The target was a DUF4440 domain-containing protein from Alphaproteobacteria.

Target sequence: MSNSAIQAALNTMQAHVEALNARDPQAIAKTLHFPHYRLSGTEVKVWETPDSYMDDFHRRAGDDWGHTEWGHLRPVQVSADKVHLDVEVKRFNTAGDPLVSFISLWAITQVDGIWAAKLRSSFAKDLS

Starting antibody Fv, with each chain numbered sequentially: VH: QVQLVQSGAEVKKPGASVKVSCKASGYTSEYDAMHWVRQAPGQGLEWMGEIIPDFGIINYNEKFKSRVTMTRDTSTSTVYMELSSLRSEDTAVYYCARDNILSHDVLWGQGTTVTVSS VL: DIQMTQSPSSLSASVGDRVTITCRASQGIDDDLAWYQQKPGKAPKLLIYSASSLQTGVPSRFSGSGSGTDFTFTISSLQPEDIATYYCQQHFGTSVTFGQGTKLEIK

Backbone model:
Amino acid sequence: MSNSAIQAALNTMQAHVEALNARDPQAIAKTLHFPHYRLSGTEVKVWETPDSYMDDFHRRAGDDWGHTEWGHLRPVQVSADKVHLDVEVKRFNTAGDPLVSFISLWAITQVDGIWAAKLRSSFAKDLS
Amino acid sequence: QVQLVQSGAEVKKPGASVKVSCKASGYTSEYDAMHWVRQAPGQGLEWMGEIIPDFGIINYNEKFKSRVTMTRDTSTSTVYMELSSLRSEDTAVYYCARDNILSHDVLWGQGTTVTVSS
Amino acid sequence: DIQMTQSPSSLSASVGDRVTITCRASQGIDDDLAWYQQKPGKAPKLLIYSASSLQTGVPSRFSGSGSGTDFTFTISSLQPEDIATYYCQQHFGTSVTFGQGTKLEIK
């Protein structure tokens, strides 16, 4: 019987992308632990609370983003309360054409019985 | 049509090592996990550990962690369990079992009898 | 590590009887529990997964219930072919533990 930590991490990622594509910031925040950390390039963004995440979500200017898919979700390291995932992020515009694809490392952790993403480190593309 | 075929019976002396193989035939998935479970004569089932071959993830039962090594050869769909420093208490039938992290089907190999005697 | 205490260790019953076997986990394991049947000289066979879900092809006289720490396996009407040893198995997190087994015999 397969261990439940990997399954919980994969379920967290699926819930996250579904909430993101539904443009439901409260549902997105439920898939995150707070403080939540994002490293992009050399800069760390920290969201201390769900409200801080909601504020940034509402402030983001419209873009041509239509939806996001996971190209892969590969467990790299696992423990009873932590899973490191190698993630391919694929973003598409509203017409369904590819916008960007990048690799990200996500740490999904169990805290007080709840699995959610604590941090991620992304090789996000700049305007180049 | 998927089958798990294990290597044949082994007789070993105390202090030796044994390496048991388990080959999957038929369709496999990258999310397949391969487990090793042993059963001493007249005793219950004892989980030794798991390997997820396509990701190279291994989880050992702490009881065996110092003596067990699990490896894979993904090109032949084969996993291996090696148990070192054998004792008479290691006499058992050793099973491999496969399940999928995303499903509930469990498939068992036929078992491999390992006998440790002086 | 998570210990599984299975009760009783052996049981003798008549064809048609209702049979109940219990497992207790040393900590909460949600519904990450399975029940296996093992006949002499054979590999185990999965009967129940996720505490209460019947595996495909398993007769409906088999059932399971419970969550957290206390789990129950039931055979509603014992049949001659149900002679076996039954094991509960937890898979919470990264650990797997079997109960010690219940040997079921028919009078």
């Amino acid at each position: 019987m397969s261990n439940s930590a990997i399954q919980a991490a994969l379920n967290t990622m699926q819930a996250h992308v579904e909430a993101l594509n539904a443009r439901d910031p409260q549902a997105i925040a439920k898939t995150l632990h707070f403080p939540h950390y994002r490293l992009s390039g050399t800069e760390v963004k920290v969201w201390e609370t769900p409200d801080s995440y909601m504020d940034d979500f509402h402030r983001r200017a419209g873009d041509d983003w239509g939806h996001t898919e996971w190209g892969h979700l590969r467990p790299v390291q696992v423990s009873a309360d932590k899973v490191h995932l190698d993630v391919e992020v694929k973003r598409f515009n509203t017409a369904g054409d590819p916008l960007v694809s990048f690799i990200s490392l996500w740490a999904i952790t169990q805290v007080d019985g709840i699995w959610a993403a604590k941090l991620r480190s992304s090789f996000a593309k700049d305007l180049s | 049509q998927v089958q798990l075929v294990q290597s044949g019976a082994e007789v070993k002396k105390p202090g030796a090592s044994v390496k048991v193989s388990c080959k999957a035939s038929g369709y496999t998935s990258e999310y397949d996990a391969m487990h090793w479970v042993r059963q001493a004569p007249g005793q219950g089932l004892e989980w030794m550990g798991e390997i997820i071959p396509d990701f190279g993830i291994i989880n050992y039962n702490e009881k065996f962690k110092s003596r067990v090594t699990m490896t894979r050869d993904t090109s032949t769909s084969t996993v291996y369990m090696e148990l070192s420093s054998l004792r008479s208490e290691d006499t058992a039938v050793y099973y491999c079992a496969r399940d999928n992290i995303l499903s509930h089907d469990v498939l068992w190999g036929q078992g491999t009898t390992v006998t440790v005697s002086s | 590590d998570i210990q599984m205490t299975q009760s009783p260790s052996s049981l003798s019953a008549s064809v048609g009887d209702r049979v109940t076997i219990t497992c207790r986990a040393s900590q909460g394991i949600d519904d990450d529990l399975a029940w296996y049947q093992q006949k002499p000289g054979k590999a185990p066979k999965l009967l129940i997964y996720s505490a209460s879900s019947l595996q495909t092809g398993v007769p409906s006289r088999f059932s399971g219930s419970g969550s957290g720490t206390d789990f129950t396996f039931t055979i509603s009407s014992l049949q001659p072919e149900d002679i076996a040893t039954y094991y509960c198995q937890q898979h919470f997190g990264t650990s797997v533990t079997f109960g010690q087994g219940t040997k079921l015999e028919i009078k």

Every structure and binding outcome we will discuss was computed rather than measured.

## Mutant 1

We began with heavy N100H, heavy I101V and light H91D. On the target, heavy N100 had grazed S2, heavy I101 had rested against I6 and Q7, and light H91 had engaged M1, S2 and S4. After these edits, the antibody was predicted to bind far more loosely. No reliable pose emerged to explain why, and the starting design remained our incumbent.

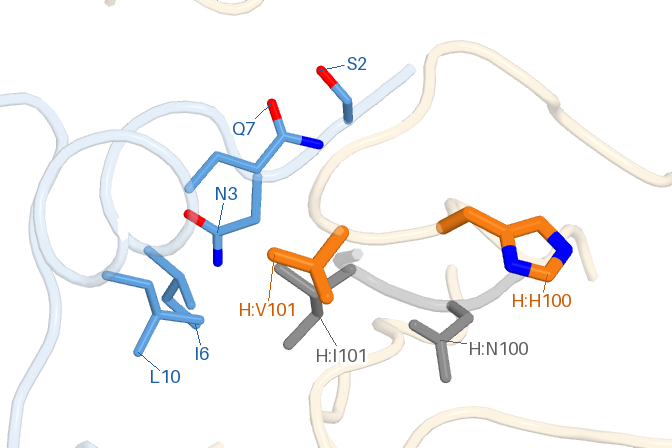
Heavy I101V and N100H near target S2, I6 and Q7, with old side chains gray, new ones orange and target residues blue. In every panel, a dashed line is a polar contact in that particular model; the discussion ignores those that don't recur across predictions.

## Mutant 2

Next came heavy Y31L and D99Y. The original tyrosine had touched target L10 and hydrogen-bonded to the L73 backbone, while the aspartate had bonded to target M1 and S2. Edited this way, the antibody was expected to bind far less strongly. Its placement was uncertain, though a ring at heavy 99 may have crowded the target's N-terminus.

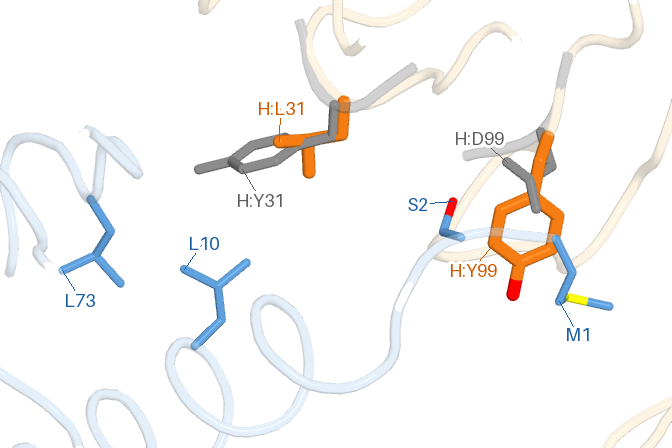
Heavy D99Y and Y31L, overlaid on the earlier pose, near target M1, S2, L10 and L73.

## Mutant 3

Heavy Y31F removed the hydroxyl that had reached target L73, and heavy I57L reshaped a side chain lying against target P75 and V76. Our model estimated that the pair greatly diminished binding. Without a trustworthy pose, we could only suspect the missing hydrogen bond or the shifted branching.

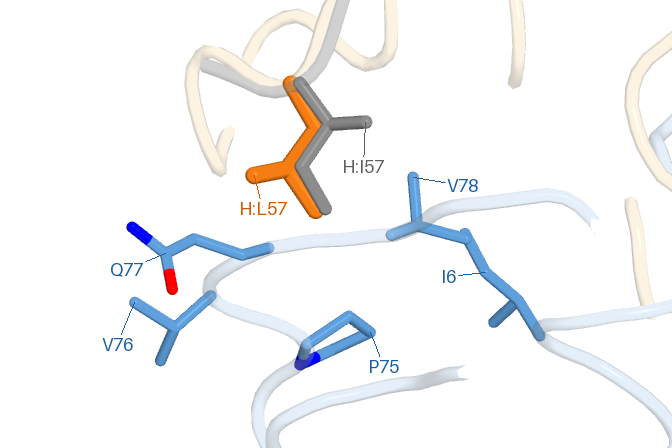
Heavy I57L, overlaid on the earlier pose, near target P75, V76 and V78.

## Mutant 4

Heavy I101N put an amide where isoleucine had met target I6 and Q7, and light D32L replaced a hydrogen-bond partner of target S4. Together they sharply weakened predicted binding. The geometry was unresolved, but each swap plausibly put the wrong polarity at its site.

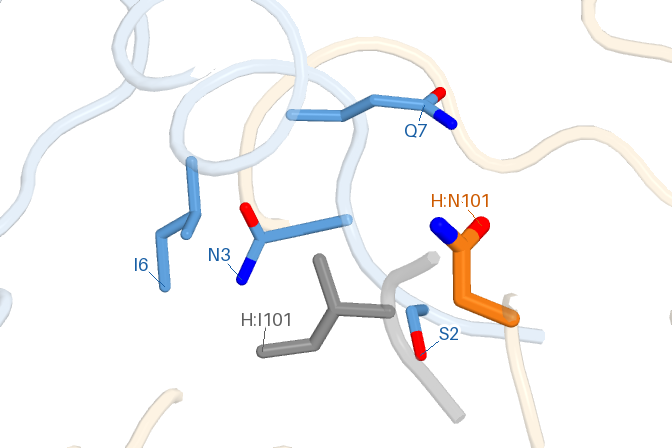
Heavy I101N, overlaid on the earlier pose, near target I6 and Q7.

## Mutant 5

Here we had heavy F55L, heavy N100Y and light T94S. On the target, the phenylalanine had covered R74 and P75, the asparagine had brushed S2, and the threonine had met S79. This mutant was predicted to associate far less readily than the incumbent. It gave no dependable pose, so the cause stayed open.

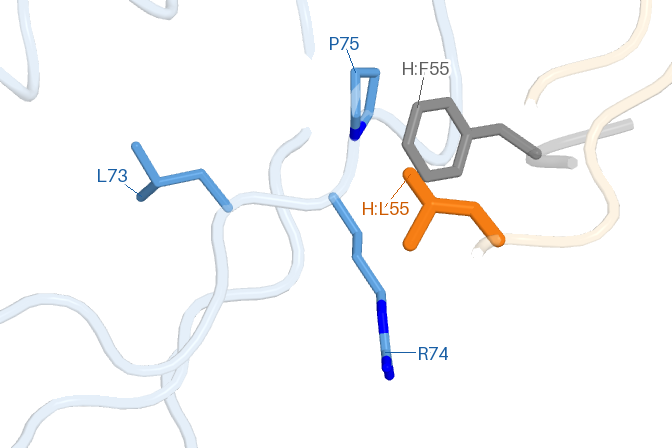
Heavy F55L beside target L73, R74 and P75.

## Mutant 6

Then came heavy I101L with light H91Y and F92Y. The isoleucine had contacted target I6 and Q7, the histidine target M1, S2 and S4, and the phenylalanine had only skimmed target S4 and Q110. Relative to the incumbent, these edits made a better predicted binder, and all three were carried forward.

Heavy L101 kept contact with target I6. Light Y91 lay against target S2 and S4, pairing backbones with S4, while light Y92 hydrogen-bonded to target Q110. That added hydroxyl may have turned a glancing contact into a useful one, but no edit was tested alone.

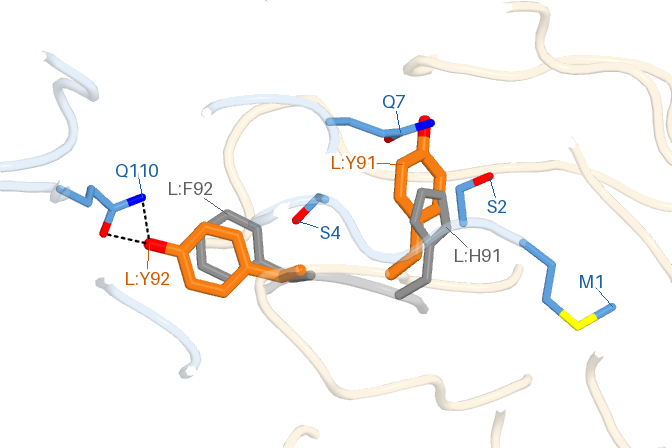
Light H91Y and F92Y near target M1, S2, S4 and Q110.

## Mutant 7

Heavy D99A removed the carboxylate bonded to target M1 and S2, and heavy H104N changed a residue just within reach of target Q7. After these edits, the antibody was predicted to bind more tightly, and it became the incumbent.

Both new residues made only faint contact. However, heavy H35 and E50 gained hydrogen bonds to target S2, while target M1 left heavy H35, V37 and W108. Perhaps the smaller side chains let the N-terminus settle more comfortably between the chains.

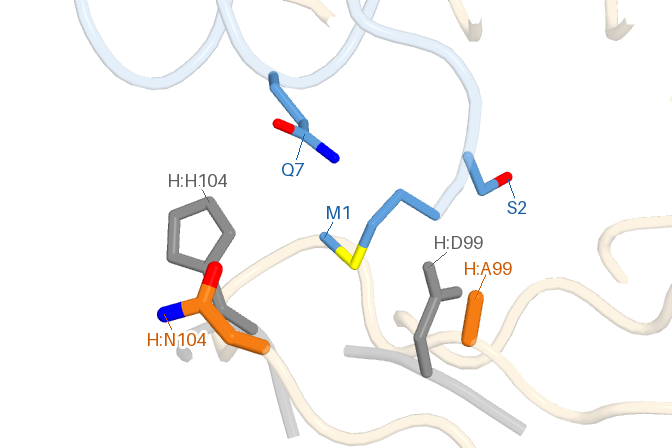
Heavy D99A and H104N near target M1, S2 and Q7.

## Mutant 8

This mutant combined heavy N59L, heavy N104M and light Q89W. Heavy N59 had grazed target N3 and V78, heavy N104 had grazed target M1, and light Q89 had hydrogen-bonded to that methionine's backbone. So edited, the antibody was expected to bind less strongly, and the incumbent stayed.

Heavy M104 did press against target M1, but light W89 scarcely reached it, and light A34, Y36 and L46 lost their hold on it. The added bulk probably disturbed the methionine's pocket.

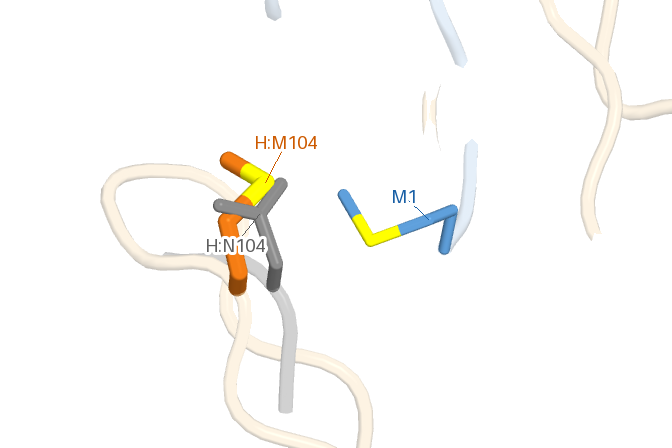
Heavy N104M beside target M1.

## Mutant 9

Next were heavy L102H, light Y91I and light G93D. On the target, the leucine had touched L10, the tyrosine had lined M1, S2 and S4, and the glycine had paired backbones with S4 and A5. Our model estimated a large loss of binding. No convincing pose remained to separate the three effects.

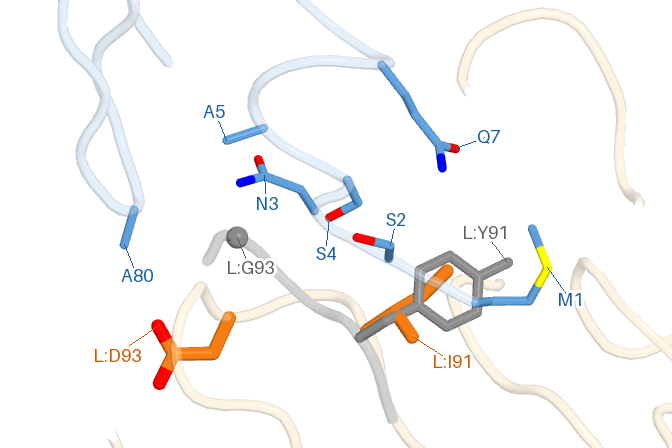
Light Y91I and G93D, overlaid on the earlier pose, near target M1, S2, S4 and A5.

## Mutant 10

Heavy N104H and light Y91H restored two starting residues, replacing the asparagine that brushed target M1 and the tyrosine along target M1, S2 and S4. The pair greatly weakened modelled binding.

Heavy H104 found no lasting contact. Light H91 still reached the N-terminal segment but lacked the backbone pairing with target S4. Target S2 lost heavy H35 and E50, and target M1 returned to heavy H35 and W108, suggesting a slide back toward the earlier arrangement.

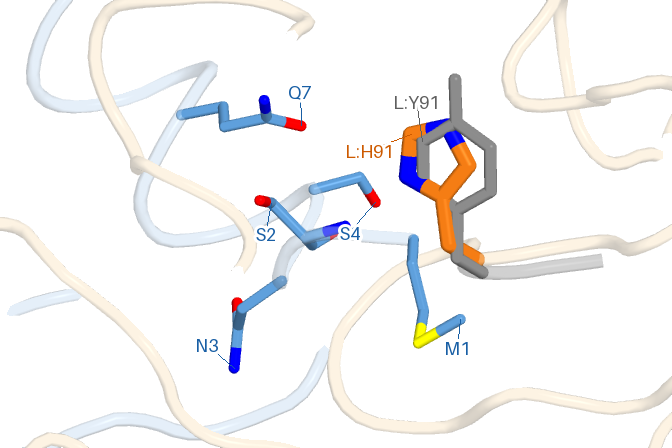
Light Y91H near target M1, S2 and S4.

## Mutant 11

Light Y92F removed the hydroxyl bonded to target Q110, and light G93S added a side chain where the backbone met target S4 and A5. The mutant was predicted to associate much less readily than the incumbent. We had no firm pose, but losing either that bond or glycine's flexibility could have mattered.

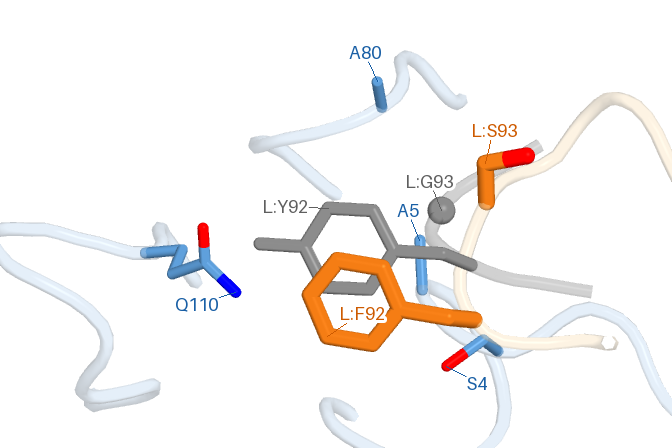
Light G93S and Y92F near target S4, A5 and Q110.

## Mutant 12

Heavy L101V shortened the side chain against target S2, I6 and Q7, while light Y91H again replaced the tyrosine along target M1, S2 and S4. Relative to the incumbent, this made a far poorer predicted binder.

Heavy V101 kept target I6 and Q7 but not S2, which also lost heavy H35 and E50. Seeing the same shift as in mutant 10 cast suspicion on their shared edit, light Y91H, without isolating it.

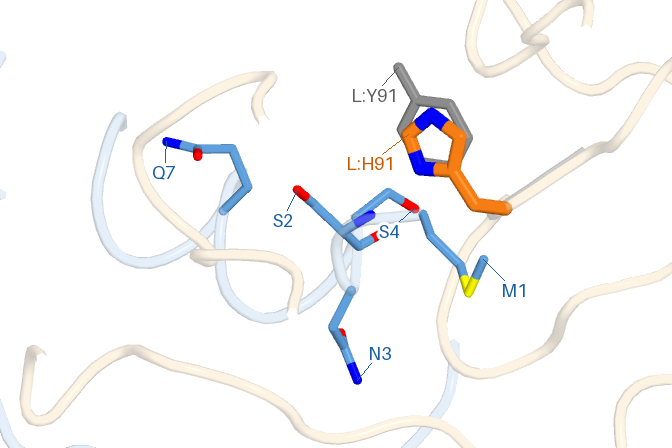
Light Y91H beside target M1, S2, N3 and S4.

## Mutant 13

Then came heavy A99I with light Y91M and T94S. On the target, the alanine had skimmed M1 and S2, the tyrosine had covered both and S4, and the threonine had met V78 and S79. After these edits, predicted binding was far looser. The pose was uncertain, so crowding at heavy 99 and the lost ring at light 91 were only guesses.

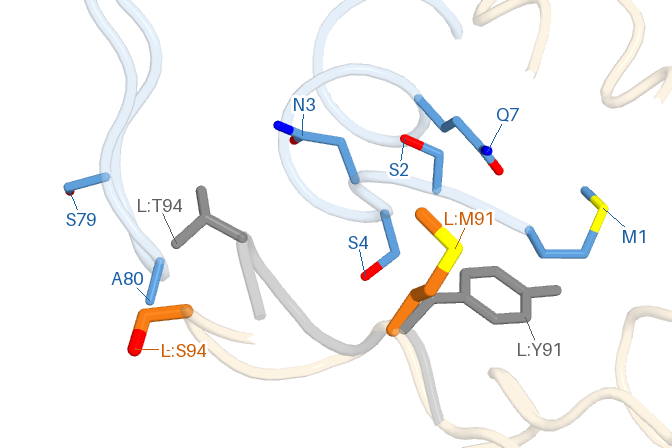
Light Y91M and T94S, overlaid on the earlier pose, near target M1, S2, S4 and S79.

## Mutant 14

Here the edits were heavy I52M, heavy D54P and light G93L. The isoleucine had grazed target N3 and I6, the aspartate's backbone had bonded to target R74, and the glycine's to target S4 and A5. With these edits, the antibody was expected to bind much less strongly.

Light L93 kept the backbone bonds and even added contacts with target A5, A80 and W115. Yet neither new heavy residue held the target steadily, and target S2 lost heavy H35 and E50. Those losses apparently outweighed the extra packing.

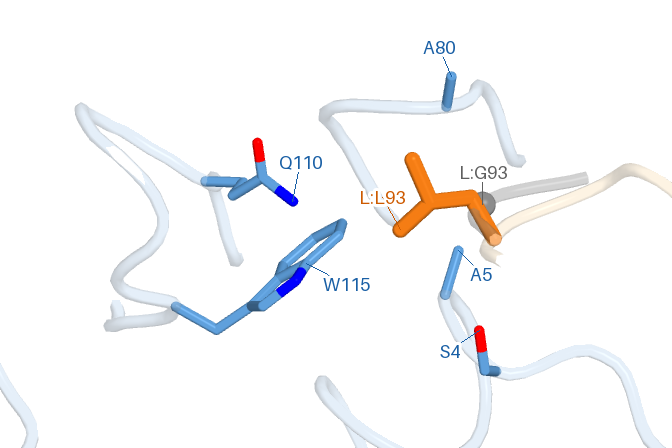
Light G93L near target S4, A5, A80 and W115.

## Mutant 15

Heavy Y31W enlarged the ring that touched target L10 and bonded to L73, while heavy L101Q replaced the leucine against target S2, I6 and Q7. Our model estimated that binding fell steeply.

Heavy W31 touched target L10 and P75 but lost the hydrogen bond. Heavy Q101 turned to target N3, and target S2 again lost heavy H35 and E50. A polar amide was probably a poor substitute for leucine beside target I6.

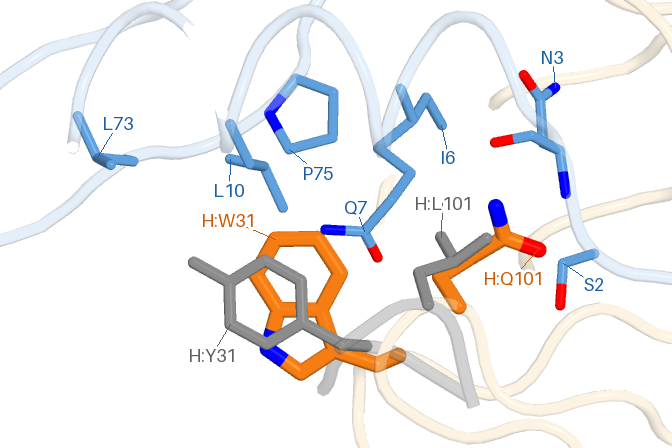
Heavy L101Q and Y31W near target N3, I6, L10, L73 and P75.

## What the predictions favored

The best design was mutant 7, carrying heavy D99A, I101L and H104N with light H91Y and F92Y. It was predicted to bind far better than the start, with moderate confidence in its interface.

Final sequence: VH: QVQLVQSGAEVKKPGASVKVSCKASGYTSEYDAMHWVRQAPGQGLEWMGEIIPDFGIINYNEKFKSRVTMTRDTSTSTVYMELSSLRSEDTAVYYCARANLLSNDVLWGQGTTVTVSS VL: DIQMTQSPSSLSASVGDRVTITCRASQGIDDDLAWYQQKPGKAPKLLIYSASSLQTGVPSRFSGSGSGTDFTFTISSLQPEDIATYYCQQYYGTSVTFGQGTKLEIK

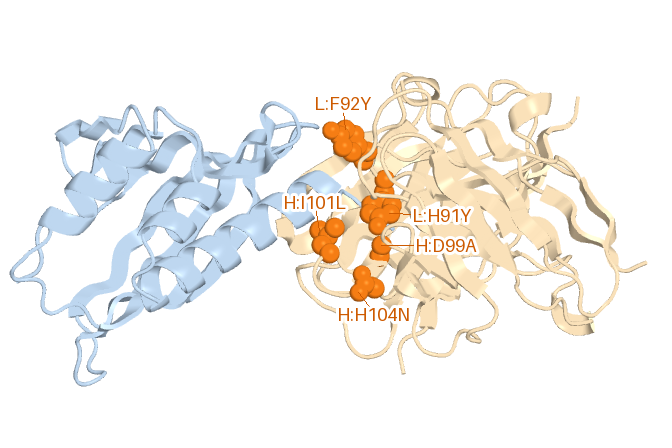
The whole final complex, with the target pale blue, the binder pale orange and side chains that differ from the start as orange spheres.

So what did this target want? Above all, the predictions favored a cradle for its N-terminus. Target M1 sat among light A34, L46, Y49 and heavy V106, its backbone held by light Y36 and Q89. Polar heavy H35 and E50 held target S2, with a small alanine nearby at heavy 99. Tyrosines at light 91 and 92, glycine at light 93 and aspartate at light 32 together served target S4, A5 and Q110.

Farther out, the predictions favored leucines at heavy 101 and 102 against target helix residues I6 and L10, and a hydrogen-bonding tyrosine at heavy 31. Hydrophobic heavy F55 and I57 covered the strand around target P75, while acidic heavy E30 paired with target R74.

They argued against crowding the M1 pocket, putting polar residues at heavy 101 or 102, replacing light Y91 or G93, and trading the bonds to target S2 for extra packing. Because edits always came in groups, each single-position preference remained an inference.